# Side-chain substitutions in a minibinder against adenylate kinase

A binder at this site on a betaproteobacterial adenylate kinase faces two chemical tasks. It must satisfy the backbone hydrogen-bonding groups of an exposed strand, and it must cover an adjoining hydrophobic surface bordered by charged residues. All structures and binding effects described here are computed, not measured.

Target sequence: MRVLVTGAAGSGTSTLGEALAQRWGVRFLEADAYFWLPTQPPFSAKREPAERKALLVQALEGHGSSVVAGSVIAWGPEIEDTFDLVVFLYVSTEVRLQRLKQREETLFGQANPAFLEWASQYDAGPPEGRSLAKHNAWLAARQCPVVRLVGDHPVTELLSRLVGPLSHTSFGMG

Starting binder, 63 residues: MQIEIDLDKETGSEIDEAFQKFREAFDEMPEFDGKGTTPEKKAELREWLFALKELLEEAAESR

Co-folded model of the target and the binder:
């Protein structure tokens, strides 16, 4: 069984994904751990597309069931079509930006204005960019069941207190 | 097939009812040969959907 928890930056995908993985007793994987090279500072250099795909495929094959959090759009059909269930989180831009700003201040001492500007463009952005329209089109093309969770209720934040510390969210994906 | 849950408005009872309808529709989906859905995979998906529903119910009741 392979489950994807996906949505815009700041929507809580890692928090929910980790909670689901803990309740199912299965492996939790962050897509960003495969997308980015492990640099200091993090999120500075992208891994080659063929390499990130190969590493995630290997991780999924090496164990039984897994929950993956983050975005895998345009990684290729071997990854995009592998999931048996997709959970999509939608949170308003205002709330996502507030969460992203707070997390960046905690991690880096300040929020990057260019990153917040990029993140603000999700709802109205074009279908060829990182946008709600692109995510909706991608979800409509799934052959598996899709669960859409919509709203600003802090359910993902509440659940994070039950499953341990936040880590490796979909932050920085463009 | 998709289901949508409004996390701001729906109660635990409404979430339970929505997931029951989704499960009924899921149970009627044709099985996919080869790389698709098998009876064993459908059974496992029911358990995963039930666990997701319980998490959302707990969150809704804590509001």
């Amino acid at each position: 069984m392979r489950v994807l928890v996906t949505g815009a930056a700041g929507s809580g995908t890692s928090t929910l994904g980790e909670a689901l993985a803990q309740r199912w007793g299965v492996r939790f994987l962050e897509a960003d751990a495969y997308f980015w090279l492990p640099t200091q500072p993090p999120f500075s250099a992208k891994r080659e597309p063929a390499e990130r795909k190969a590493l995630l495929v290997q991780a999924l094959e090496g164990h039984g069931s897994s929950v993956v959090a983050g975005s895998v759009i345009a990684w290729g059909p071997e990854i995009e079509d592998t999931f048996d269930l997709v959970v999509f989180l939608y949170v308003s831009t205002e709330v996502r930006l507030q969460r992203l700003k707070q997390r960046e201040e905690t991690l880096f001492g300040q929020a990057n204005p260019a990153f917040l500007e990029w993140a603000s463009q999700y709802d109205a952005g074009p279908p060829e960019g990182r946008s709600l329209a692109k995510h909706n089109a991608w979800l409509a093309a799934r052959q598996c069941p899709v669960v859409r969770l919509v709203g600003d209720h802090p359910v993902t934040e509440l659940l994070s207190r039950l499953v341990g510390p936040l880590s490796h969210t979909s932050f920085g994906m463009g | 097939m998709q289901i949508e849950i409004d996390l701001d408005k729906e109660t635990g009872s409404e979430i339970d009812e929505a997931f029951q309808k989704f499960r009924e529709a899921f149970d009627e989906m044709p099985e996919f040969d080869g790389k698709g859905t098998t009876p064993e995979k459908k059974a496992e998906l029911r358990e995963w959907l039930f666990a997701l529903k319980e998490l959302l119910e707990e969150a809704a009741e804590s509001r």

The binder's strand pairs with target V146, R148 and V150, while its second helix lies across target M1, W24, L85 and neighboring residues. Substitutions always refer to the binder. Each mutant is built on and compared with the baseline, the best design up to that point.

## The second helix and its surroundings

The mutant F19L + E58K is disfavored by the calculation. In the second helix, E58 forms a salt bridge with target R23, whereas K58 only grazes target L162. In the first helix, L19 loses the faint contact that F19 makes with target V147. Reversing the charge beside an arginine is the likelier cost, although the two substitutions are not separated.

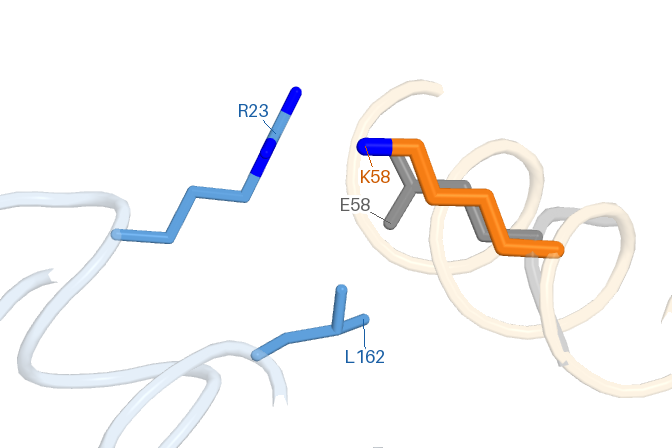
E58K with target R23 and L162; in the close-ups, old side chains are gray, new ones orange and target residues blue. The close-ups each come from a single predicted structure, whose polar contacts are dashed; some don't hold up in repeat predictions, and the text doesn't count them.

I3L + W48Y is favored and becomes the baseline. On the strand, L3 keeps the backbone hydrogen bonds to target V146 and R148 and the contact with target V147. In the second helix, Y48 still covers target M1, V3 and W24 but no longer reaches V26 or S65. The smaller ring may fit more easily, or leucine may suit the strand better, but the contacts alone do not explain the gain.

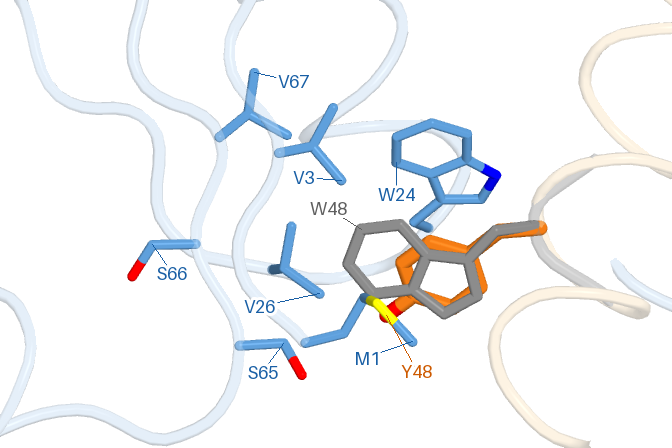
W48Y among target M1, V3, W24, V26 and S65.

The calculation favors E10D + L45I, and both substitutions are carried forward. Loop position 10 has no persistent target contact with either acid. In the second helix, L45 touches target M1, L85 and P145, while I45 sits against target M1 and D84. Binder F22 also loses contact with target V147. Position 45 stays hydrophobic but changes shape, which may improve its fit, though an indirect effect of D10 is also possible.

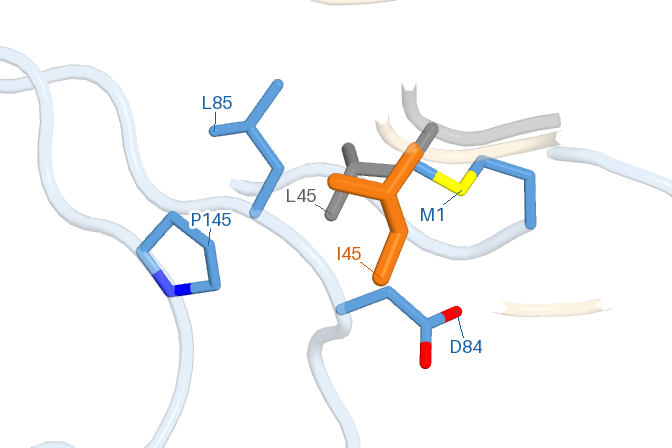
L45I with target M1, D84, L85 and P145.

E14Q + E40A makes no appreciable difference. These positions, one in each helix, lack lasting target contacts before and after, so their negative charges appear dispensable.

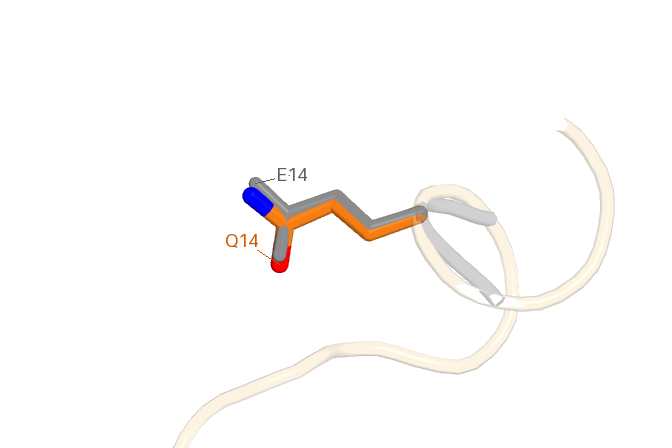
E14Q, with no target residue near enough to be shown.

The calculation is indifferent to A51M + A59E, both in the second helix. M51 rests on target W24, as alanine does. A59 only skims target H153, V155 and L158, whereas E59 hydrogen-bonds to H153 and lies against V155, L158 and L162. The cost of placing a carboxylate among nonpolar groups may offset these additions.

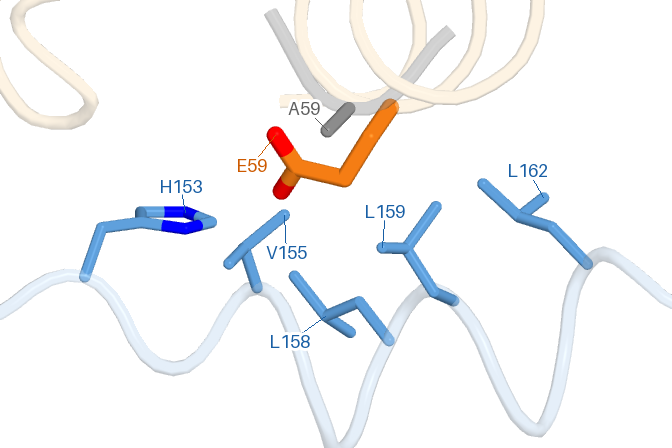
A59E with target H153, V155, L158, L159 and L162.

I45Q + L52R is strongly disfavored. In the baseline, I45 meets target M1 and D84, and L52 meets target V147. Neither replacement holds a stable contact, and the binder adopts a different pose. Burying an amide and a charge on the hydrophobic face of this helix is probably too costly, although their individual shares are unknown.

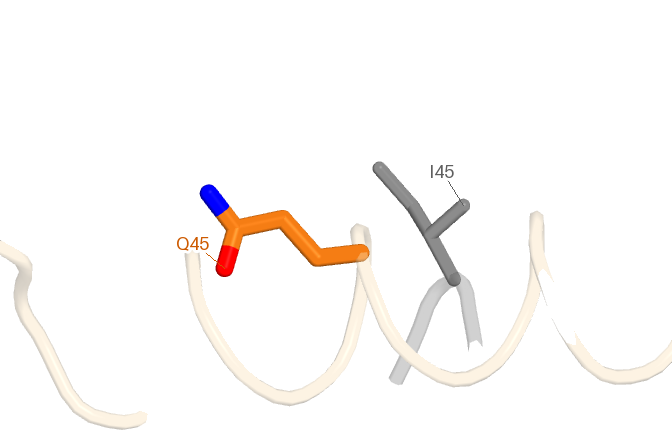
I45Q, with the old binder overlaid on the new pose and no target residue close enough to draw.

## The strand pairing and flanking helices

The calculation disfavors Q2F + E4F, both on the strand. F2 extends the glutamine's contact with target V146 to L139, A140 and R148. F4 retains contact with target V150 but gives up the glutamate's packing and salt bridge with R148. Added aromatic surface apparently fails to repay the lost charge pair, or is itself unsuitable here.

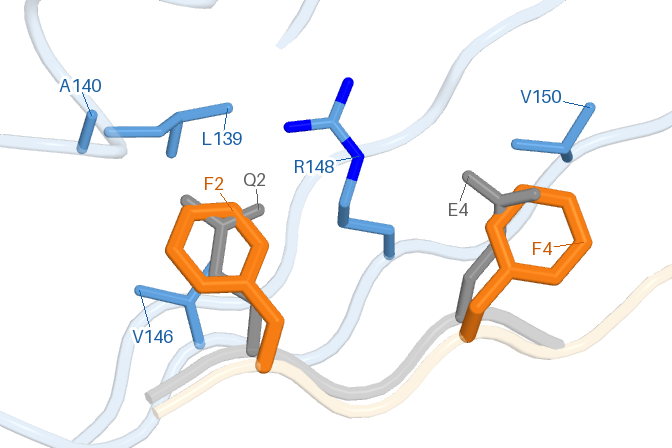
Q2F and E4F with target L139, A140, V146, R148 and V150.

Q20D + L55F is neither favored nor disfavored. Position 20, in the first helix, stays clear of the target. F55 keeps the leucine's contacts with target R23 and L159 and adds L16, A19 and L20, while binder L52 also reaches target L20. There is room for a ring here, but the pair brings no predicted benefit.

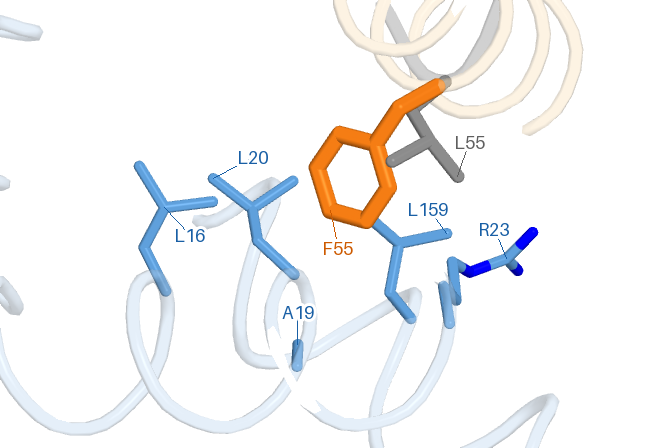
L55F with target L16, A19, L20, R23 and L159.

F26V + K41H comes out level with the baseline. In the first helix, V26 keeps only a trace of the phenylalanine's contact with target P145. In the second, H41 replaces the salt bridge to target D84 with a hydrogen bond. Binder M29 now meets target P145, K35 hydrogen-bonds to the backbone of target T82, and L52 reaches target L20, while I45 leaves target D84. These adjustments may compensate for what is lost.

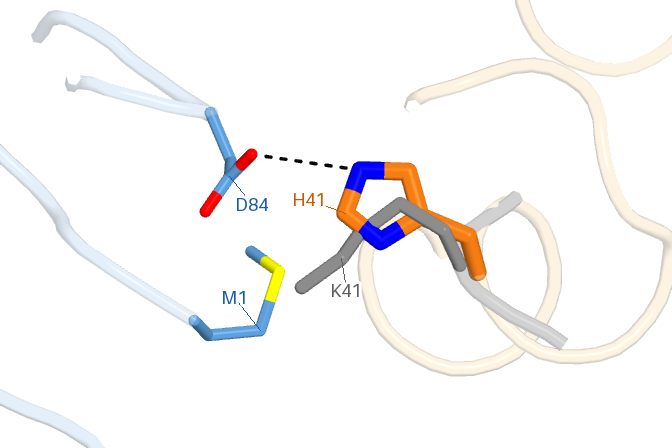
K41H beside target M1 and D84.

M1W + A51L is disfavored. At the binder's N-terminus, W1 preserves the backbone hydrogen bond to target V146. L51 touches target W24 as alanine does, and binder F32 gains contact with target P145. No lost contact accounts for the result. Because methionine is tolerated at position 51, the bulky tryptophan is the more plausible cause.

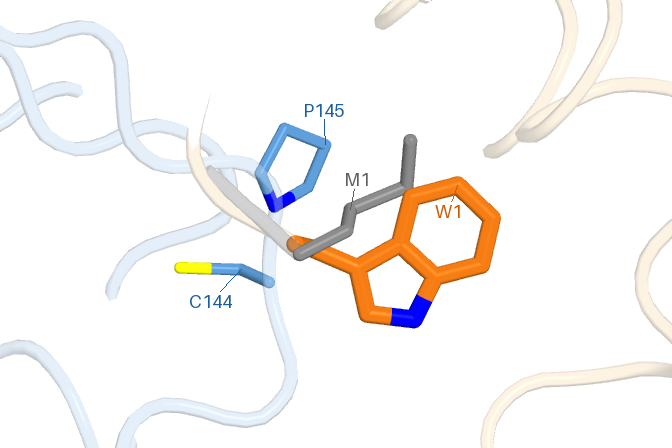
M1W near target C144 and P145.

The calculation strongly disfavors L7T + I45H. In the loop after the strand, T7 keeps the backbone pairing and contacts with target L149 and V150. It adds a hydrogen bond to the V150 backbone but no longer reaches target V155. H45 still meets target M1 and D84, and adds a hydrogen bond to the D84 backbone. Such bonds seem poor substitutes for hydrophobic burial. This agrees with the glutamine mutant at position 45, though both involve a second substitution.

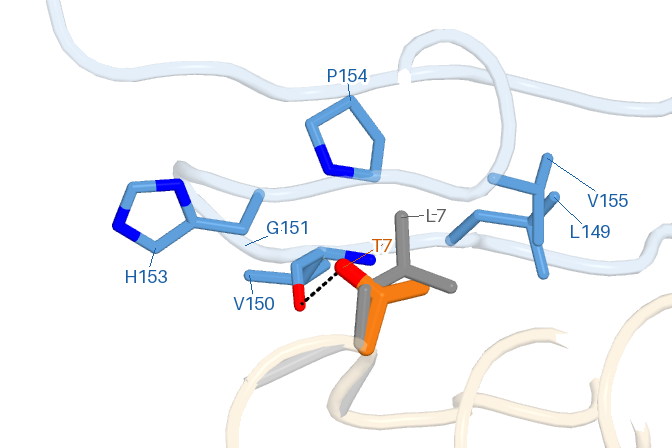
L7T with target L149, V150, G151, H153, P154 and V155.

L3S + D33E is disfavored relative to the baseline. S3 retains the backbone hydrogen bonds to target V146 and R148 but loses contact with target V147, which binder F22 now touches. In the loop between the helices, E33 loses a marginal contact with target Q143. The serine is the likelier liability, since it could leave a void that either leucine or isoleucine fills.

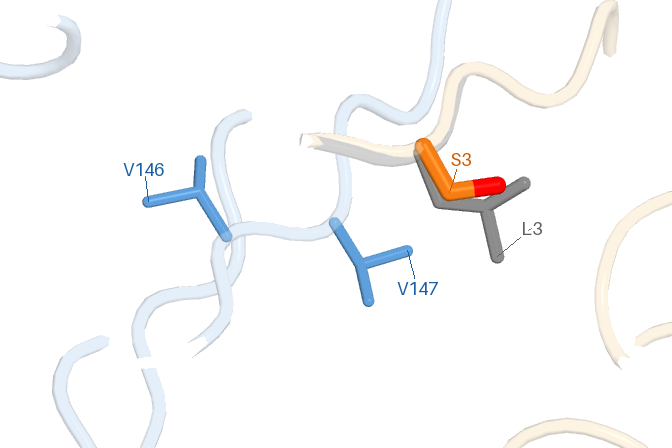
L3S beside target V146 and V147.

## The interhelical loop and the second helix

F32L + A51L leaves the predicted binding essentially unchanged. F32, in the loop, lies against target Q143 and C144, whereas L32 only brushes Q143. L51 again meets target W24. Binder L3 loses contact with target V147, and Y48 with target V3, so those individual contacts seem dispensable when the side chains remain. The tolerance of L51 here also supports attributing the earlier loss to W1.

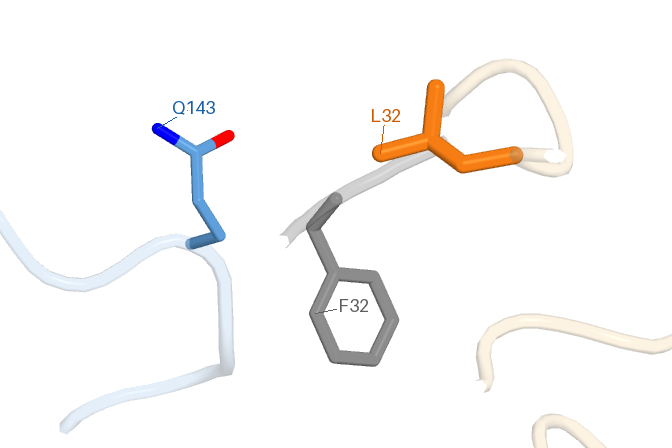
F32L near target Q143, with the old binder overlaid on the new pose.

P30A + E57I is neutral in the calculation. Neither the loop position nor the helix position engages the target consistently with either residue, which probably explains the lack of effect.

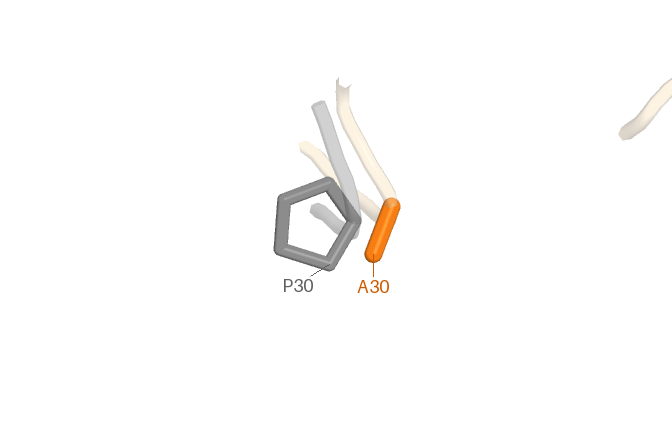
P30A, with no target residue within drawing distance.

The calculation shows no preference between D33P + A59L and the baseline. P33 drops the slight contact with target Q143. L59 replaces alanine's glancing contacts with firmer ones to target L158, L159 and L162. Binder Y48 gains a hydrogen bond to target S65, and L3 loses contact with target V147. As with glutamate, a larger side chain at position 59 adds contact without evident benefit.

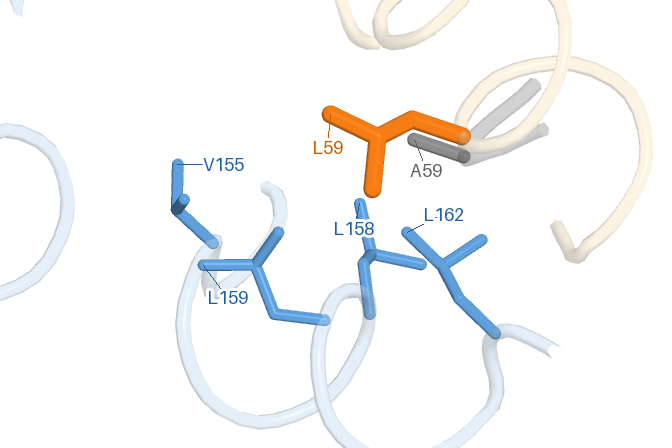
A59L with target V155, L158, L159 and L162.

F32R + L55F is on a par with the baseline. R32 loses contact with target C144 and only grazes Q143. F55 keeps target R23, gains L16 and L20, and loses L159. Binder E44 hydrogen-bonds to the backbone of target M1, Y48 hydrogen-bonds to target S65, and L52 reaches target L20. Together with the earlier mutants, this suggests that positions 32 and 55 are accommodating.

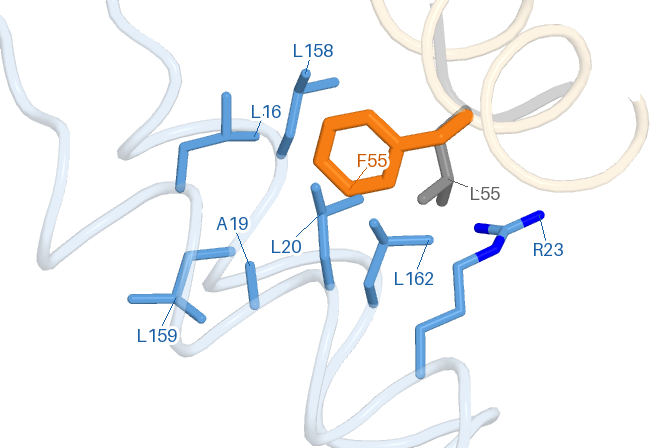
L55F with target L16, A19, L20, R23, L158, L159 and L162.

## What the target asks of a binder

The best design carries I3L + E10D + L45I + W48Y. The calculation favors it over the starting binder and predicts its interface with confidence.

Final sequence: MQLEIDLDKDTGSEIDEAFQKFREAFDEMPEFDGKGTTPEKKAEIREYLFALKELLEEAAESR

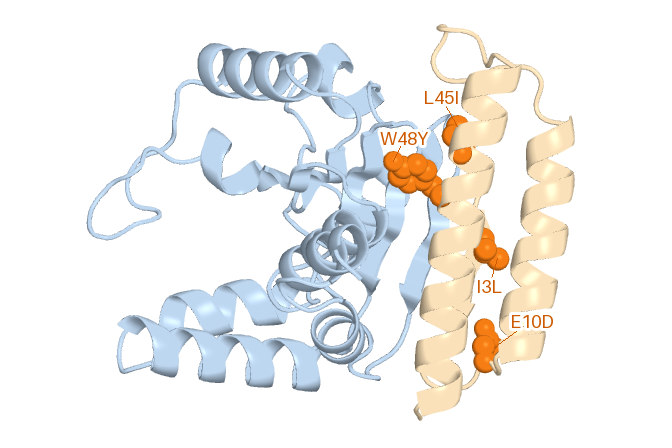
The final complex, with the target pale blue, the binder pale orange and the side chains that differ from the start as orange spheres.

The predictions favor a binder whose residues 1, 3, 5 and 7 pair through their backbone with target V146, R148 and V150, with aliphatic side chains such as L3, I5 and L7. On the second helix, they favor hydrophobic I45 and L52, with Y48 over target M1, V3 and W24. Two acids appear worth keeping: E4 opposite target R148 and E58 opposite target R23. These assignments are inferences from paired substitutions.

Binder positions 32, 51, 55 and 59 tolerate varied side chains without predicted gain, and position 41 accepts lysine or histidine beside target D84. The calculations argue against polar replacements at 3, 7, 45 and 52, a positive charge at 58, tryptophan at 1, and phenylalanines at both 2 and 4. Across this site, preserving hydrophobic fit and complementary charge appears to matter more than adding contacts.